Student: The target is an OB-fold nucleic acid binding protein, tRNA/helicase-type, from Stackebrandtia: MPEHNRRRWAEILRRLTASEEDLYADQVRAESAKSGCRSCDSLERGVVAKVSGRITTVTFTPVATMPVLEAELYDGTSTVVLAWLGRRRIVGIEPGRRLIAAGRVAIRDEDRRVIYNPWYEIADTGG

The starting nanobody is: EVQLVESGGGLVQAGGSLRLSCVASGITISDHQMAWYRQPPGNERDWVATILEDLTNYADSVKGRFTVSRDNAKNTLYLQMNSLEPEDTATYYCWDQDNEIWGQGTLVTVSS

Backbone model:
Amino acid sequence: MPEHNRRRWAEILRRLTASEEDLYADQVRAESAKSGCRSCDSLERGVVAKVSGRITTVTFTPVATMPVLEAELYDGTSTVVLAWLGRRRIVGIEPGRRLIAAGRVAIRDEDRRVIYNPWYEIADTGG
Amino acid sequence: EVQLVESGGGLVQAGGSLRLSCVASGITISDHQMAWYRQPPGNERDWVATILEDLTNYADSVKGRFTVSRDNAKNTLYLQMNSLEPEDTATYYCWDQDNEIWGQGTLVTVSS
Repeated sequence: MPEHNRRRWAEILRRLTASEEDLYADQVRAESAKSGCRSCDSLERGVVAKVSGRITTVTFTPVATMPVLEAELYDGTSTVVLAWLGRRRIVGIEPGRRLIAAGRVAIRDEDRRVIYNPWYEIADTGG
Repeated sequence: EVQLVESGGGLVQAGGSLRLSCVASGITISDHQMAWYRQPPGNERDWVATILEDLTNYADSVKGRFTVSRDNAKNTLYLQMNSLEPEDTATYYCWDQDNEIWGQGTLVTVSS
């Protein structure tokens, strides 16, 4: 039996049995693996880290003197929140966009990884 | 006590340049994440630029015209502002994210 046909059958079966969430996570992880970037699930309070991933949600919180724009960045392992103080909208920061960001990691509400006012660069627009 | 003091603001004609300084005392800022913000009269405080180590990022409205930098020997953060426009008129604030401290601000007025 040709090895090529057996490999194709195994791939088909894998697709039929893998969860949609697992397949998406694998895809995003592969896209997000970049030299010098840390995985979101490895981020610790106080470290300066660079992360790469896809924006899943963007929310805006009006505060009387300084609005907050937040984006959740997912890299296939976990999520980090990017929070821009004093911003209402940032061109290119929208759901589905690939992004590289860097900053000092904070922990909000005891369990949420956040980077405030991150350096960022909108990654390849090949989507 | 930890303090940030901005200076270098003033009145300048459109197309002109200014260099703002933010001198830190009571802390060393060389490895801190620092930012410049501005507050136009009667408006919210808006982000302008961020610096972290060698990484810099700018608001679209100032990109290519403003440059953030620091001088570690002087414990000072700078904002070089070129090709100024009337829309750049604001009080400019230095922000130390690591200590969550604002400076008192320096006023920049750009006349047409």

Where do they meet?

Tutor: On the target's strands and adjoining loops. Numbering each chain sequentially, the binder's CDR2 lies against target V48 and W119, CDR1 and CDR3 meet target R104 and Y116, and the framework reaches target M66, L85, R87 and R88. The structures are computed rather than measured, as is every judgment of whether a mutation helps, hurts or preserves binding.

Student: Does the variant with H32→E and L55→W outperform the start?

Tutor: No, it is predicted to be on par, so the start remains the current lead. In CDR2, W55 keeps the contact with target W119 and adds V48 and A102. In CDR1, E32 only grazes target R104, as histidine does. The extra packing brings the pair no net gain.

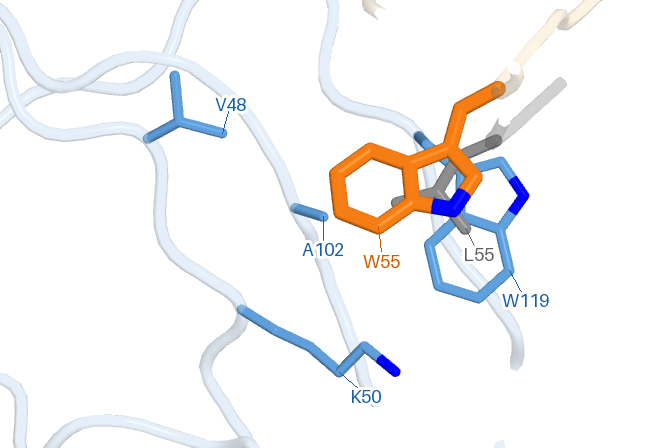
L55→W beside target V48, K50, A102 and W119, with the old side chain gray, the new one orange and the target's residues blue. In every panel, a dashed line is a polar contact in that particular model; the text counts only contacts that most of the models share.

Student: Do T56→D and N99→Y make the binder stick better?

Tutor: Yes, predicted binding improves, and this becomes the current lead. Binder D56 keeps the backbone hydrogen bond to target W119, while position 99 in CDR3 has no steady contact either way. Elsewhere, binder R45 gains target T65 and M66, and binder T50 gains W119, though contacts with target Y120 and the N117 backbone go. A shifted pose may explain the gain, but neither mutation can be credited alone.

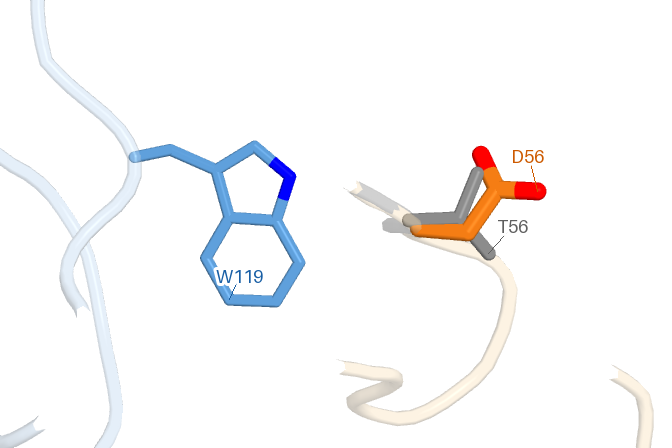
T56→D beside target W119, with the old binder laid onto the new pose.

Student: Is the variant with D31→E and D56→W predicted to bind more strongly?

Tutor: No, far more weakly. Both positions keep their backbone bonds, to target R104 and W119 respectively. However, binder R45 loses its packing on target M66, and binder T50 and L52 lose W119, so the larger side chains may unsettle the fit.

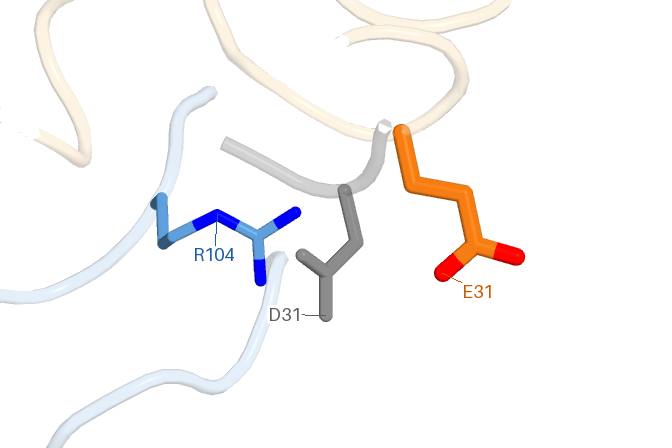
D31→E beside target R104.

Student: Do D31→T and Q33→E beat the current lead?

Tutor: No, they are predicted to fall far short, with no reliable pose. In the lead, binder D31 bonds to target R104, and binder Q33 to the backbone of target R104 and Y116. Glutamate lacks glutamine's hydrogen bond donor, which may matter here.

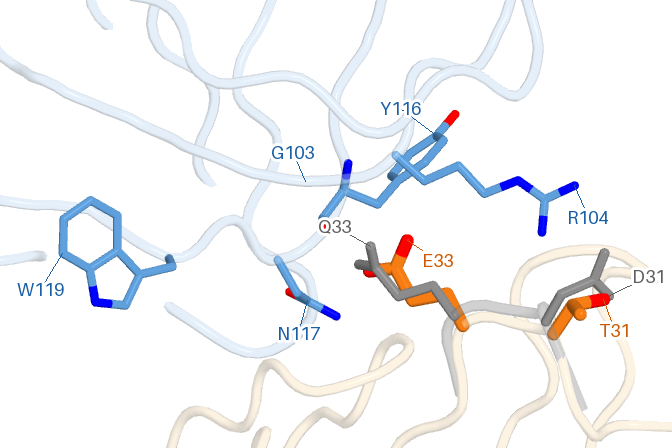
Q33→E and D31→T near target G103, R104, Y116, N117 and W119.

Student: Do T50→N and L55→S improve binding?

Tutor: No, computed binding is much worse, and the binder cannot be placed with confidence. Both original CDR2 residues rest against target W119, and more polar replacements probably suit its indole ring poorly.

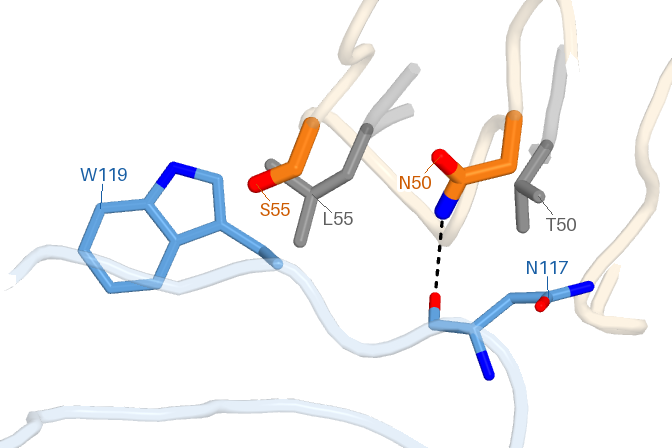
T50→N and L55→S near target N117 and W119.

Student: Is binding stronger with L55→F and D56→E?

Tutor: No, it is predicted to be far weaker. Binder F55 reaches target K50 and A102 as well as W119, and binder E56 keeps its backbone bond. Yet binder R45, T50 and W95 lose their packing on target M66, W119 and Y116, respectively. A local gain seems to cost the wider fit.

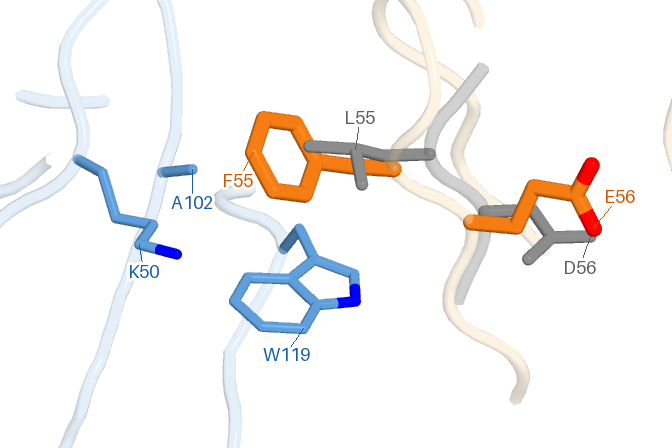
L55→F and D56→E near target K50, A102 and W119, with the old binder laid onto the new pose.

Student: Does the variant with Q33→H and L52→F outperform the lead?

Tutor: No, it is expected to underperform badly, and its pose is uncertain. In the lead, binder L52 nestles among target V48, G103, R104 and W119, where a rigid ring may not fit. Histidine might also miss the bonds that binder Q33 makes to the target backbone.

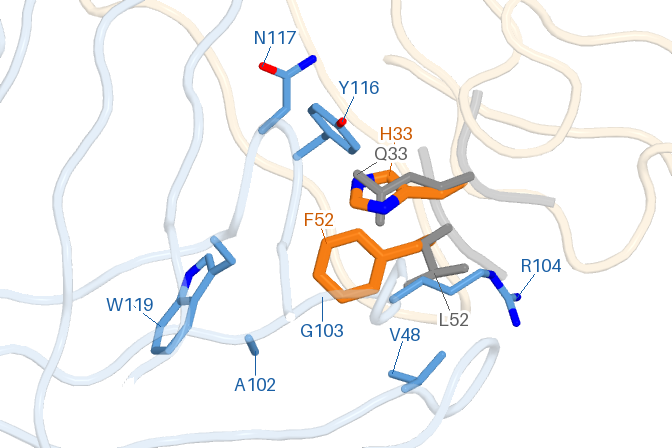
L52→F and Q33→H near target V48, G103, R104, Y116 and W119.

Student: Does L52→F help when paired with Q97→I?

Tutor: No, predicted binding is again much worse, without a dependable pose. Isoleucine cannot make the side-chain bond from CDR3's Q97 to the backbone of target R104. The shared L52→F is a suspect, though neither variant isolates it.

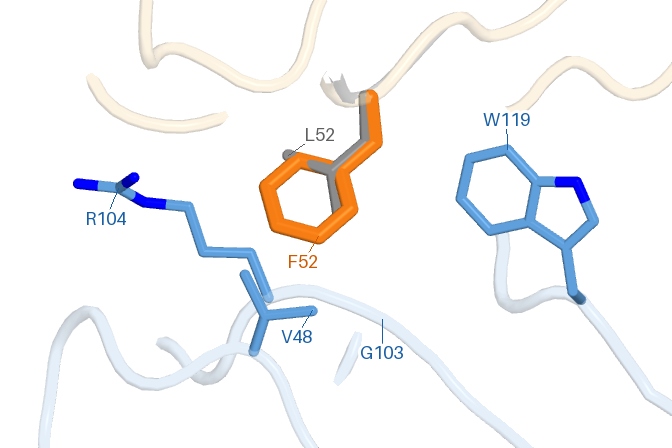
L52→F near target V48, G103, R104 and W119, with the variant laid onto the earlier design's pose.

Student: Are T50→R and L55→E predicted to strengthen binding?

Tutor: No, it appears far weaker. Binder R50 gains a bond to the backbone of target N117, but binder positions 50 and 52 stop packing on target W119, and E55 barely reaches it. The new bond apparently cannot repay uncovering that ring.

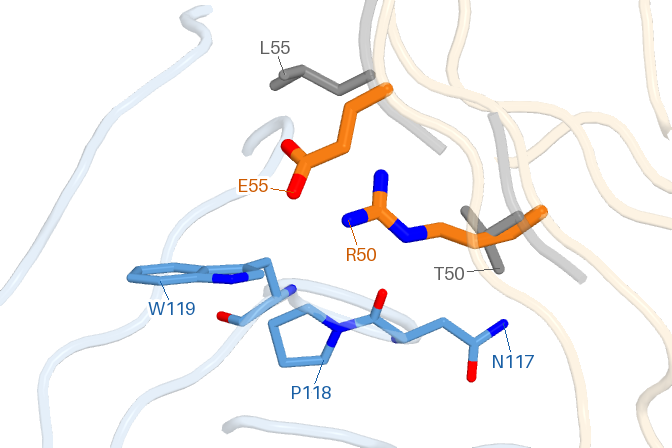
T50→R and L55→E near target N117, P118 and W119.

Student: Do L55→T and N57→E surpass the current lead?

Tutor: No, the prediction is far poorer and gives no trustworthy pose. Both original residues lie against target W119. Threonine may be too short to cover it, and glutamate may fit poorly beside it.

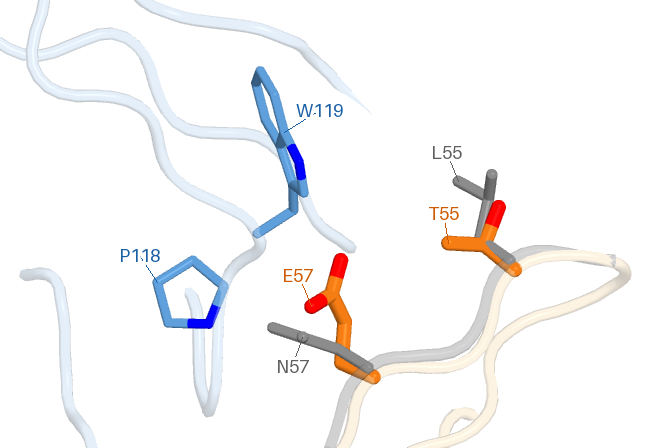
L55→T and N57→E near target P118 and W119.

Student: Do D31→N and N57→D make it stick better?

Tutor: Yes, modelled binding improves, and both carry forward. Binder N31 keeps the backbone bond to target R104, and binder D57 still packs on target W119, although binder Y37 loses its bond to target L85. These swaps preserve shape while moving a negative charge, but the contacts don't explain the gain.

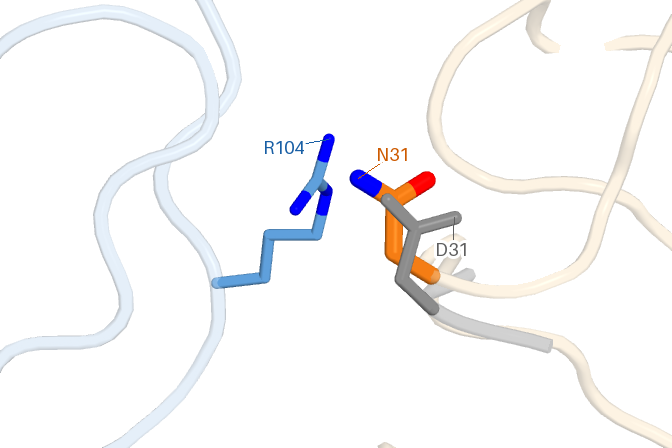
D31→N beside target R104.

Student: Does the variant with L55→R and E100→S bind more strongly?

Tutor: No, it is predicted to bind far more weakly. Binder R55 still lies on target W119, while position 100 in CDR3 loses a glancing contact with target Y116. Those changes are small, so perhaps the more positive charge suits this arginine-rich site poorly.

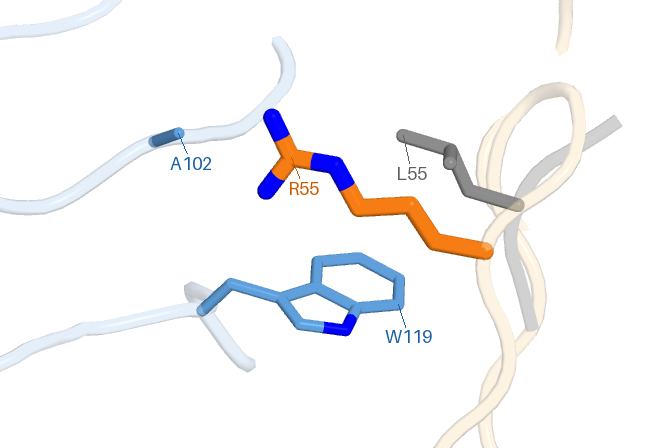
L55→R beside target A102 and W119.

Student: Do D57→V and E100→D outperform the lead?

Tutor: No, they fall far behind in the prediction, with no settled pose. Branched, uncharged valine may not replace binder D57 against target W119. Binder E100 only brushes target Y116, but shortening it could contribute too.

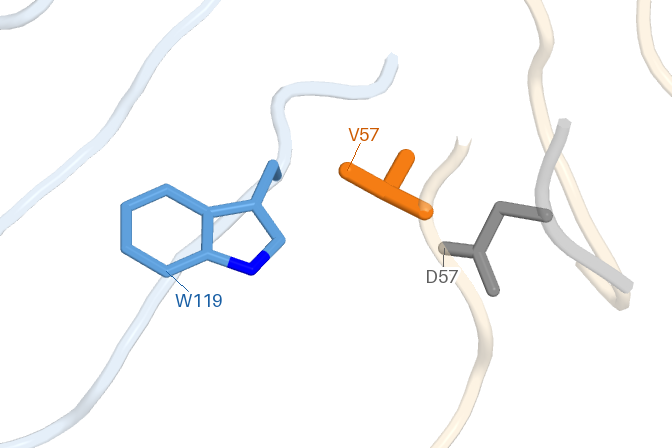
D57→V beside target W119.

Student: Do H32→S and D98→E improve binding?

Tutor: Yes, predicted binding improves, making this the current lead. Binder E98 keeps the salt bridge to target R104 without aspartate's packing, and binder S32 just touches that arginine. Binder Q33 and Q97 give up their bonds to its backbone, and Q33 gains one to target N117. A smaller residue and a longer acid may together let this polar network settle better.

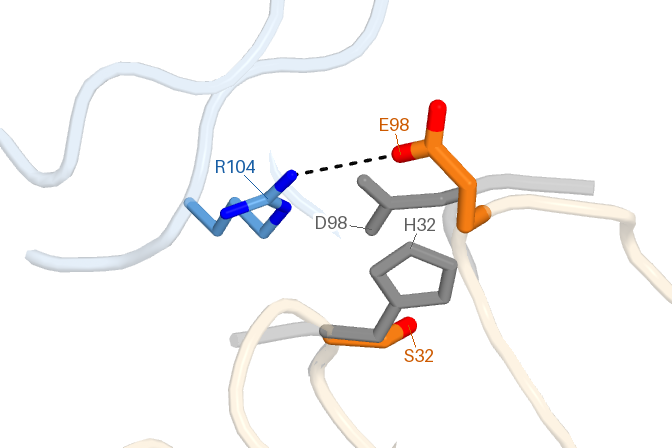
D98→E and H32→S beside target R104.

Student: Are N31→R and E53→V predicted to bind more strongly?

Tutor: No, more weakly. Binder R31 keeps the backbone bond to target R104, while CDR2's position 53 loses a faint contact with target V48. Adding a base and removing an acid may be unfavorable near that arginine.

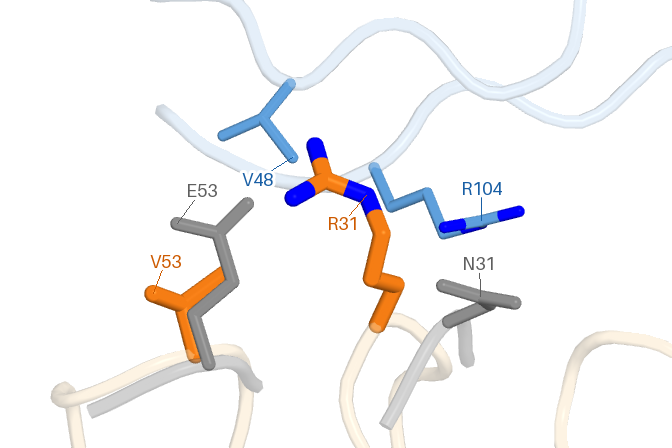
N31→R and E53→V near target V48 and R104.

Student: Does the variant with S32→R and W95→D beat the lead?

Tutor: No, it is predicted to underperform. Binder R32 puts a positive charge close to target R104, and D95 in CDR3 loses tryptophan's packing on target L85 and Y116. Binder Q33 rearranges its bonds, and binder Q39 loses target T65. Repulsion and lost hydrophobic cover are both plausible causes.

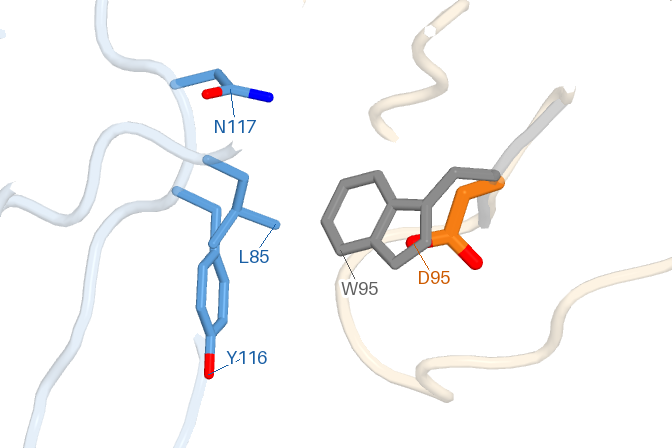
W95→D near target L85, Y116 and N117.

Student: Do N31→F and S32→E make it stick better?

Tutor: No, computed binding is much worse. Binder F31 loses the backbone bond to target R104, and binder E32 only grazes it, forming no salt bridge. Binder Q33 and Q39 also lose their bonds to target N117 and T65, suggesting a disturbance beyond CDR1.

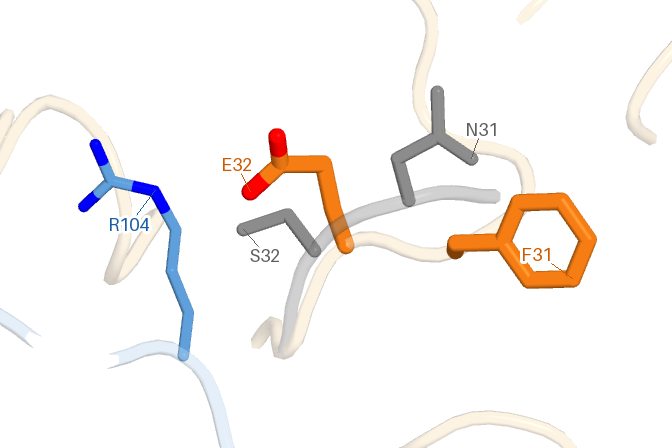
N31→F and S32→E beside target R104, with the old binder laid onto the new pose.

Student: Which design is best overall?

Tutor: The one carrying D31→N, H32→S, T56→D, N57→D, D98→E and N99→Y. It is predicted to bind far better than the start, with a confidently modelled interface: EVQLVESGGGLVQAGGSLRLSCVASGITISNSQMAWYRQPPGNERDWVATILEDLDDYADSVKGRFTVSRDNAKNTLYLQMNSLEPEDTATYYCWDQEYEIWGQGTLVTVSS

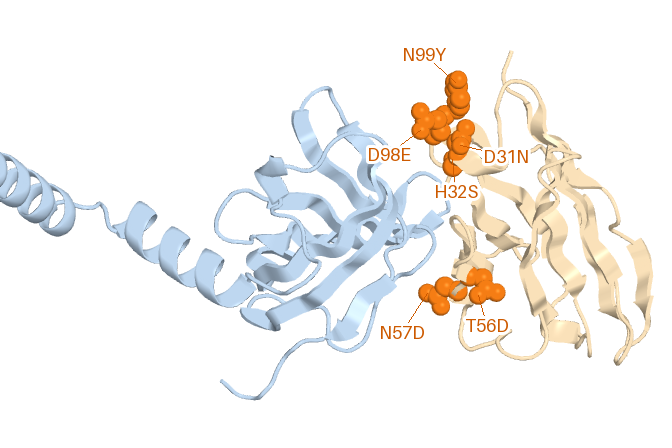
The final complex, target pale blue and binder pale orange, with side chains that differ from the start as orange spheres.

Student: What does this target want from a binder?

Tutor: The predictions favor close packing around target W119 from binder T50, L52, L55 and a short polar residue such as D57. At target R104, they favor a backbone bond from a compact residue at binder 31, and a small residue at 32 paired with glutamate at 98. Binder Q33 supplies hydrogen bonds to target Y116 and N117, and binder W95 gives aromatic cover to target L85 and Y116. The framework's Y37, Q39, E44, R45, W47 and W102 hold the target's loops around M66 and R87.

They disfavor the variants that add arginine, uncover target W119 or put phenylalanine at binder 31, 52 or 55, although tryptophan at 55 appears tolerated. Because the mutations come in pairs, each single-position preference remains an inference.